# Designing a minibinder against a RiboL-PSP-HEPN protein

Our target was a RiboL-PSP-HEPN domain-containing protein from Burkholderia.

Target sequence: MRKVNPNDVKGDFTTFINDQIAYFDRSVARITAGQQHADADLSILAETTLHSAYVGFERFVSDLLIAYVNRDFSQYQASLKGAITNSVNSKFGAFGVARMAFTPIKHIKLDDLEVLVDPEGWNQTFSSVEKMKARFNDWVTPALRAGVTAIDDHNTKFIDSMRSVRNFIAHGSKGSKDIMNAALADIATGSPINAPLARGQHNLHVVGAYLKAKVNGVPRVKIYMTRIRDIAQTM

Starting binder: SKLEEFLDDLLKIFQKYLGLDGIPFDELLDALDKIIEEAEKIKNPEEAEEWLFEQIMQAFSDFFKKNGKDHPLYSFFRYTPKRR

Every structure, and every verdict on whether a change helped binding, hurt it or left it alone, was computed rather than measured.

## 1. I13L

We began with I13L in the binder's first helix, and predicted affinity decreased sharply. Like isoleucine, leucine rested against the target's Ala83 and Ile84, although the binder's Asp9 lost its hydrogen bond to target Ser87. The contacts hardly explained so large a penalty; perhaps isoleucine's branching suited this spot better.

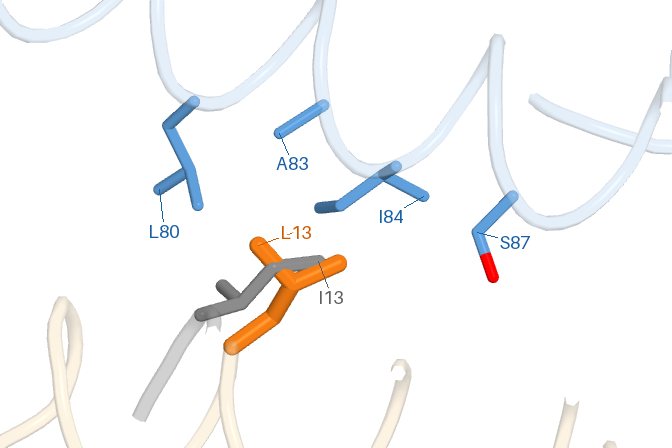
I13L near target Leu80, Ala83, Ile84 and Ser87, with the old side chain gray, the new one orange and target residues blue. Here and below, any dashes link polar atoms that lie close in one sampled model; a bond that most other predictions lack is treated as absent in the text.

## 2. E5F + M57K + L73F + R78K

This candidate was far inferior by the score. It could not be placed reliably on the target, leaving us only the old contacts. The binder's Met57 had touched target Val88, so lysine may have brought charge into a greasy spot, but any of the substitutions could have been responsible.

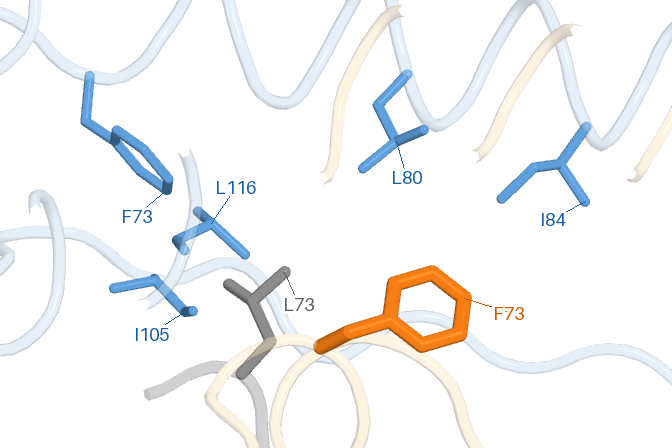
L73F among target Phe73, Leu80, Ile84, Ile105 and Leu116.

## 3. F53W + E54R + F76E + K82I

Here the modelled interface deteriorated badly. In the binder's tail, Phe76 had nestled among target Gln77, Leu80, Lys81, Phe102 and Ile105; glutamate kept only Phe102 and lost the backbone hydrogen bond to Thr103. In helix 3, both Trp53 and Arg54 let go of target Phe95. Reduced hydrophobic coverage was a plausible cause.

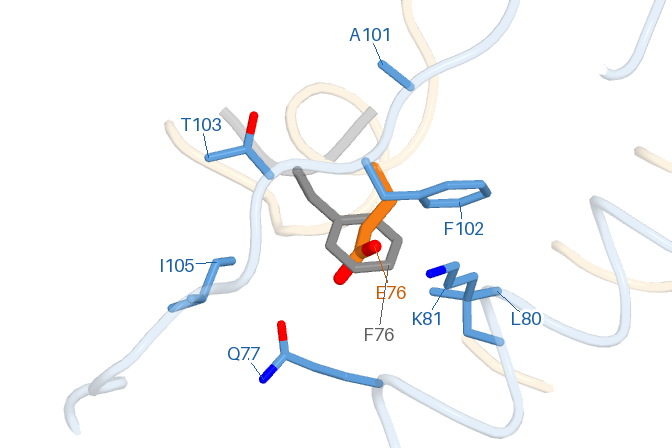
F76E beside target Gln77, Leu80, Lys81, Phe102, Thr103 and Ile105.

## 4. F76Y

With F76Y alone, predicted affinity was essentially unchanged. Tyrosine preserved most of the ring's packing and the backbone bond to target Thr103, giving up Lys81 while hydrogen-bonding to the backbone of Gln77. The hydroxyl seemed tolerated without adding value, and we kept the starting baseline.

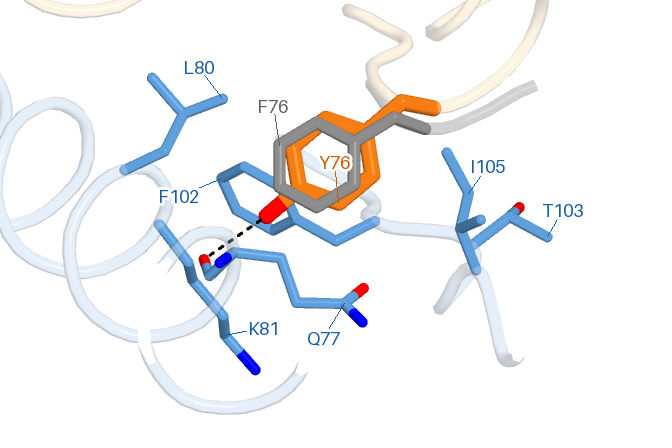
F76Y with target Gln77, Leu80, Lys81, Phe102, Thr103 and Ile105.

## 5. E49R + L73M + F76L + K82E

This combination was predicted to diminish binding. The binder's Leu76 covered less than the ring had, missing target Leu80 and Phe102, while Met73 traded target Phe73, Ile105 and Leu116 for Leu80. A new hydrogen bond from binder Arg49 to the target's Lys91 backbone apparently could not make up for the thinner packing.

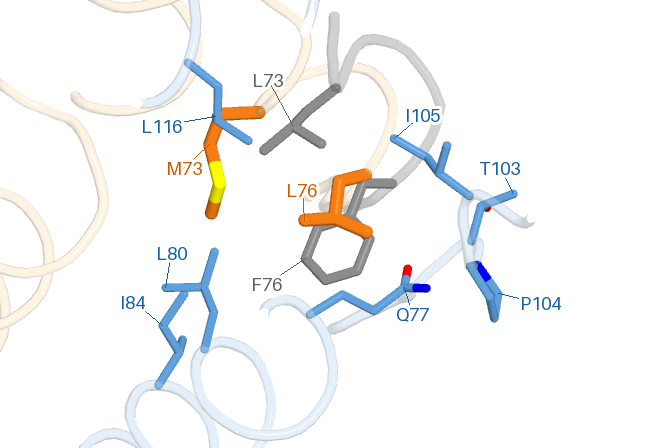
F76L and L73M near target Gln77, Leu80, Ile84, Ile105 and Leu116.

## 6. D9T + L18F + F53P + K82Q

Predicted affinity decreased steeply, and no dependable binding position emerged. The binder's Phe53 had covered target Val88, Phe92, Phe95 and Gly96; proline is much smaller and tends to break helices. Threonine also could not reproduce Asp9's salt bridge to target Lys91. Both were suspects, though neither was tested alone.

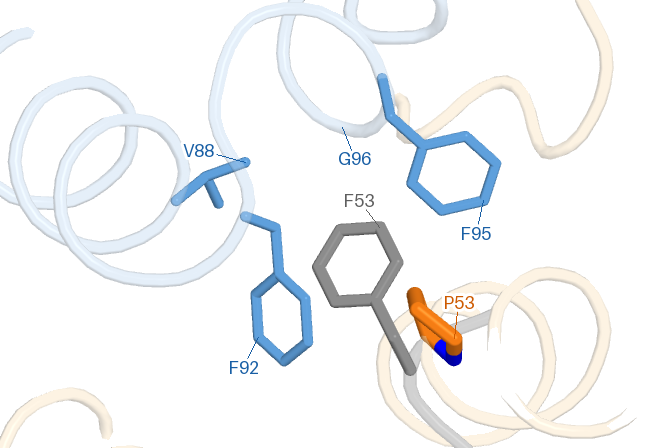
F53P against target Val88, Phe92, Phe95 and Gly96, with the variant superimposed on the earlier design's pose.

## 7. D70S

With D70S, in helix 4, the modelled interface improved, and this became the baseline. Neither aspartate nor serine touched the target consistently, so the effect was presumably indirect. The neighboring binder His71 gained a hydrogen bond to the backbone of target Asp112, and binder Phe14 reached target Ile84. Removing a charge may have let the helix settle differently.

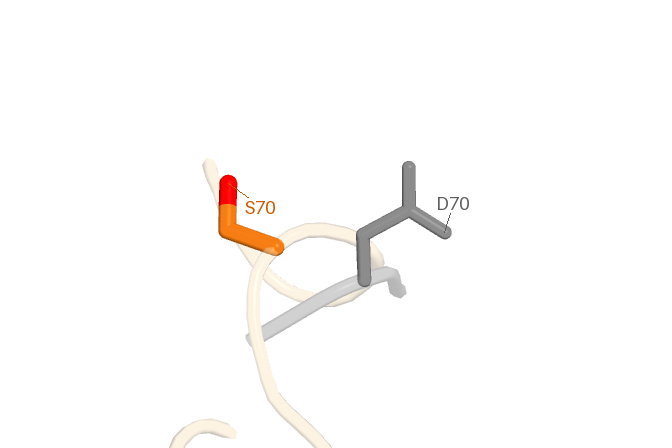
D70S, with no target residue close enough to be drawn.

## 8. Y17L + L18V + H71R + F76H

This candidate was predicted to diminish binding severely, and its placement was uncertain. The binder's Tyr17 had lain against target Tyr76, Ser79, Leu80 and Trp139, also hydrogen-bonding to Ser79. Leucine offered neither ring nor hydroxyl, and His76 made another well-packed position more polar. We could not apportion the blame.

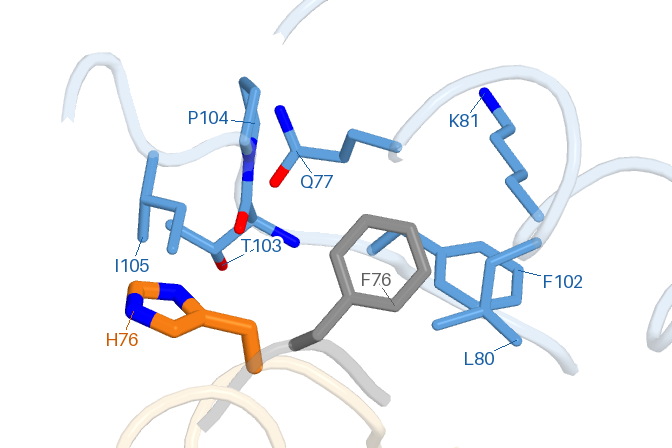
F76H amid target Gln77, Leu80, Lys81, Phe102 and Ile105.

## 9. F14L + E50D + L73R + R78M

The result was far inferior to the baseline by the score. Shortening binder residues 14 and 50 drew them away from target Ile84 and Phe95, respectively. Binder Arg73 lost target Phe73 and Ile105, and Met78 lost the backbone bond to target Ala101. Small losses across the interface may have added up.

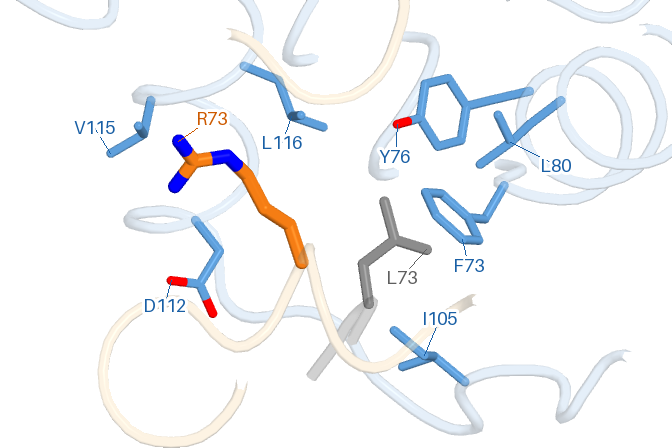
L73R near target Phe73, Ile105, Asp112, Val115 and Leu116.

## 10. R78K

On its own, R78K caused a large decrease in predicted affinity. Lysine retained both the positive charge and the backbone hydrogen bond to target Ala101, so the local contacts offered no explanation. Farther away, binder Met57 lost target Val88 and Met100, hinting at a subtle shift of the whole binder.

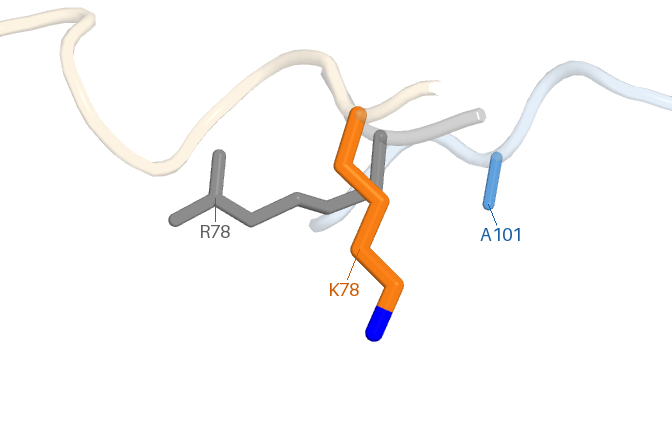
R78K beside target Ala101.

## 11. L10M + F14Y + E54S + Y79M

The modelled interface deteriorated with this set. Binder Met10 reached target Ile84, but Tyr14 no longer did. Binder Ser54 fell short of target Phe95, and Met79 kept target Arg99 while losing Met100. The packing surrendered seemed to outweigh the packing gained.

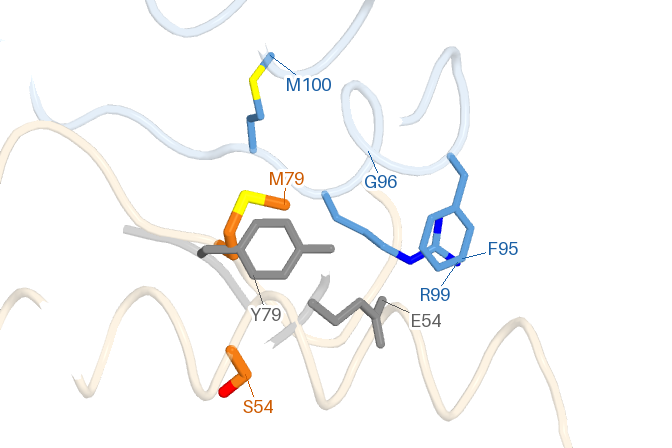
Y79M and E54S near target Phe95, Gly96, Arg99 and Met100.

## 12. K16Y + L18A + P72F + Y79V

These substitutions were predicted to boost binding, and all entered the baseline. Binder Tyr16 replaced lysine's salt bridge to target Asp138 with hydrogen bonds and packing against both Arg135 and Asp138. Where binder Pro72 had touched only target Asp112, phenylalanine spread across Phe73, Gln77, Ile105 and Leu116. Ala18 remained marginal, and Val79 still met target Arg99. The new rings were likely contributors, though neither was isolated.

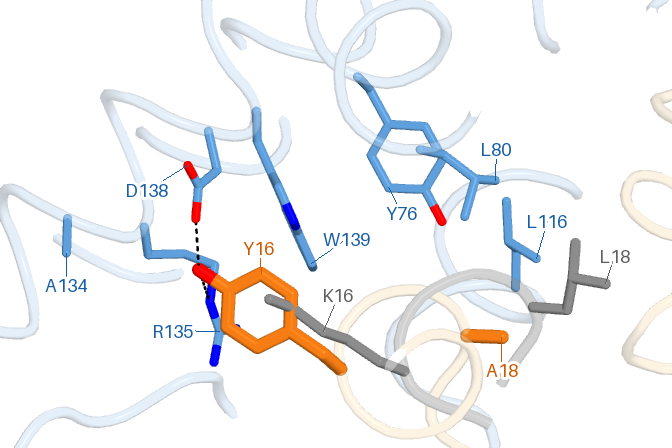
K16Y and L18A with target Tyr76, Leu116, Arg135, Asp138 and Trp139.

## 13. R78S

Predicted affinity decreased with R78S. Serine kept the backbone bond to target Ala101 but lost a hydrogen bond that arginine made to target Thr103 in this baseline. Since lysine had also fared poorly, we inferred that arginine's guanidinium group or reach mattered, beyond charge alone.

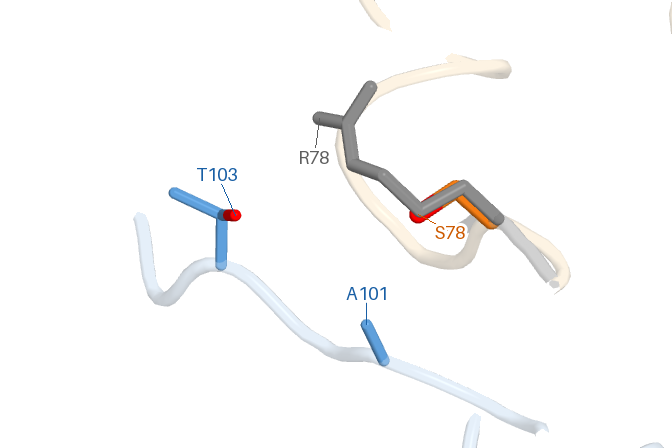
R78S next to target Ala101 and Thr103.

## 14. F6L + Y16M + E50I + F72R

The modelled interface deteriorated dramatically. Binder Leu6 lost target Lys91, Met16 gave up the hydrogen bonds to target Arg135 and Asp138, and Arg72 only grazed target Ile105. Ile50 still met target Phe95. The pattern suggested that the aromatic rings had supplied broad contact that their replacements could not match.

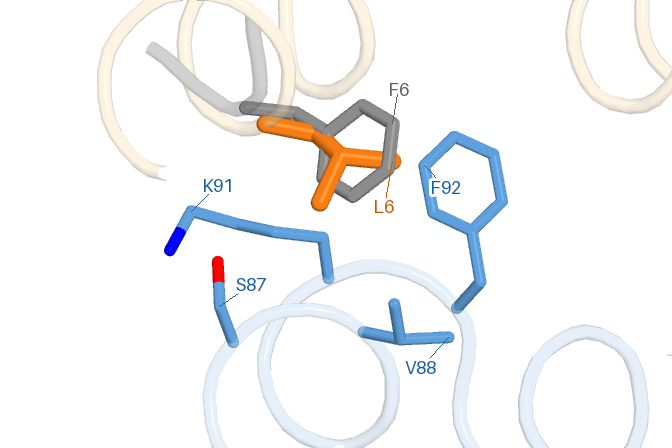
F6L against target Ser87, Val88, Lys91 and Phe92.

## 15. L3S + F6M + L10E + I13V

This reworking of helix 1 proved much inferior by the score. Binder Glu10 gained a hydrogen bond to target Ser87 and a salt bridge to Lys91. However, binder Met6 lost the packing around target Val88 and Phe92, Ser3 left target Lys91, and Val13 left target Ile84. New polar bonds appeared to be poor compensation for hydrophobic contact.

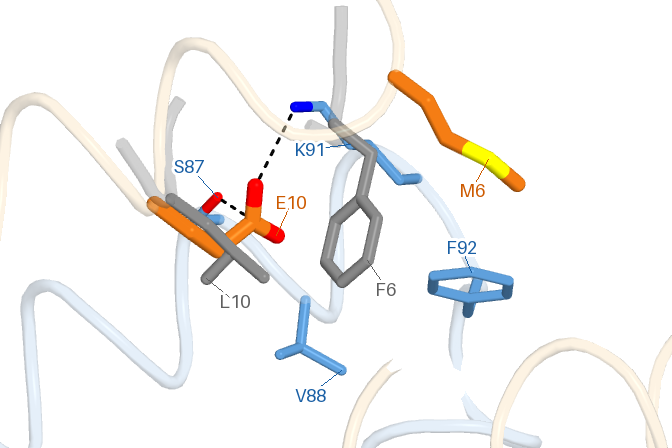
F6M and L10E near target Ser87, Val88, Lys91 and Phe92, with the old binder superimposed on the new pose.

## 16. H71E + F76Y + F77P + T80L

Predicted affinity increased, and we carried the whole set forward. Binder Pro77 kept phenylalanine's contacts with target Ile84, Met100 and Phe102, while Leu80 preserved the backbone pairing with target Arg99. Yet binder Tyr76 now only brushed target Phe102, and Glu71 sat near the like-charged target Asp112. The contacts did not readily explain the gain. Proline may have stiffened the tail, and binder Phe72 and Tyr74 did pick up target Leu80 and Ile105, respectively.

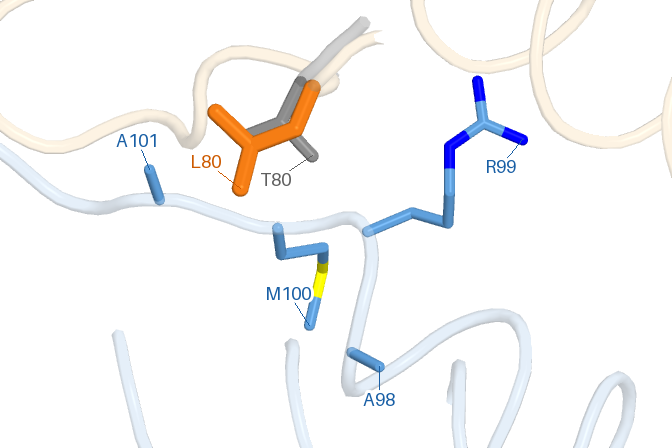
T80L alongside target Ala98, Arg99, Met100 and Ala101.

## 17. Y16K + A18L + P77F + L80V

This candidate was predicted to diminish binding, so the baseline stood. Binder Lys16 restored the salt bridge to target Asp138 but lost Arg135, and Phe77 touched only target Phe102. Binder Leu18 gained target Leu116, while Val80 kept leucine's contacts. The losses were consistent with Tyr16 and Pro77 being useful, without proving either.

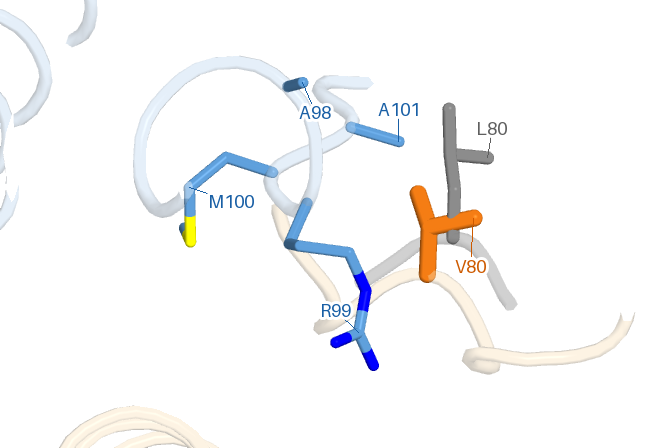
L80V alongside target Ala98, Arg99, Met100 and Ala101.

## What the predictions favored

Candidate 16 was the best design, far superior to the start by the score and with a confidently modelled interface. It carried K16Y + L18A + D70S + H71E + P72F + F76Y + F77P + Y79V + T80L.

Final binder: SKLEEFLDDLLKIFQYYAGLDGIPFDELLDALDKIIEEAEKIKNPEEAEEWLFEQIMQAFSDFFKKNGKSEFLYSYPRVLPKRR

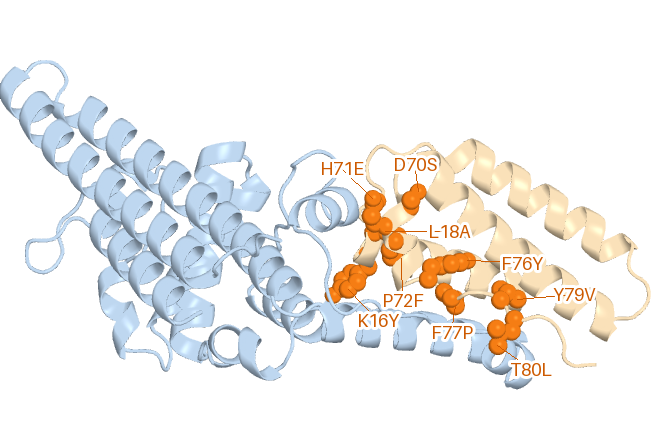
The final complex, with the target pale blue, the binder pale orange and side chains that differ from the start as orange spheres.

The predictions favored broad hydrophobic coverage of the target's helices: binder Phe6 and Phe53 over target Val88 and Phe92, Ile13 and Phe14 against target Ile84, and Phe72 on target Leu80 and Leu116. Where the surface turned polar, they favored tyrosines that both packed and hydrogen-bonded, with binder Tyr16 at target Arg135 and Asp138, and Tyr17 at target Tyr76, Ser79 and Trp139. At the rim, binder Glu49 and Glu54 complemented target Lys91 and Arg99.

In the tail, the preferred arrangement placed binder Pro77 against target Met100 and Phe102, with the backbones of binder residues 78 and 80 paired to target Ala101 and Arg99. Position 76 tolerated phenylalanine or tyrosine.

The clearest lessons, from single substitutions, were to keep Ile13 and Arg78 and to prefer serine over aspartate at 70. The combined changes argued more tentatively against shrinking the aromatic anchors, putting charges on hydrophobic patches, introducing proline into helix 3, or trading packing for an extra polar bond.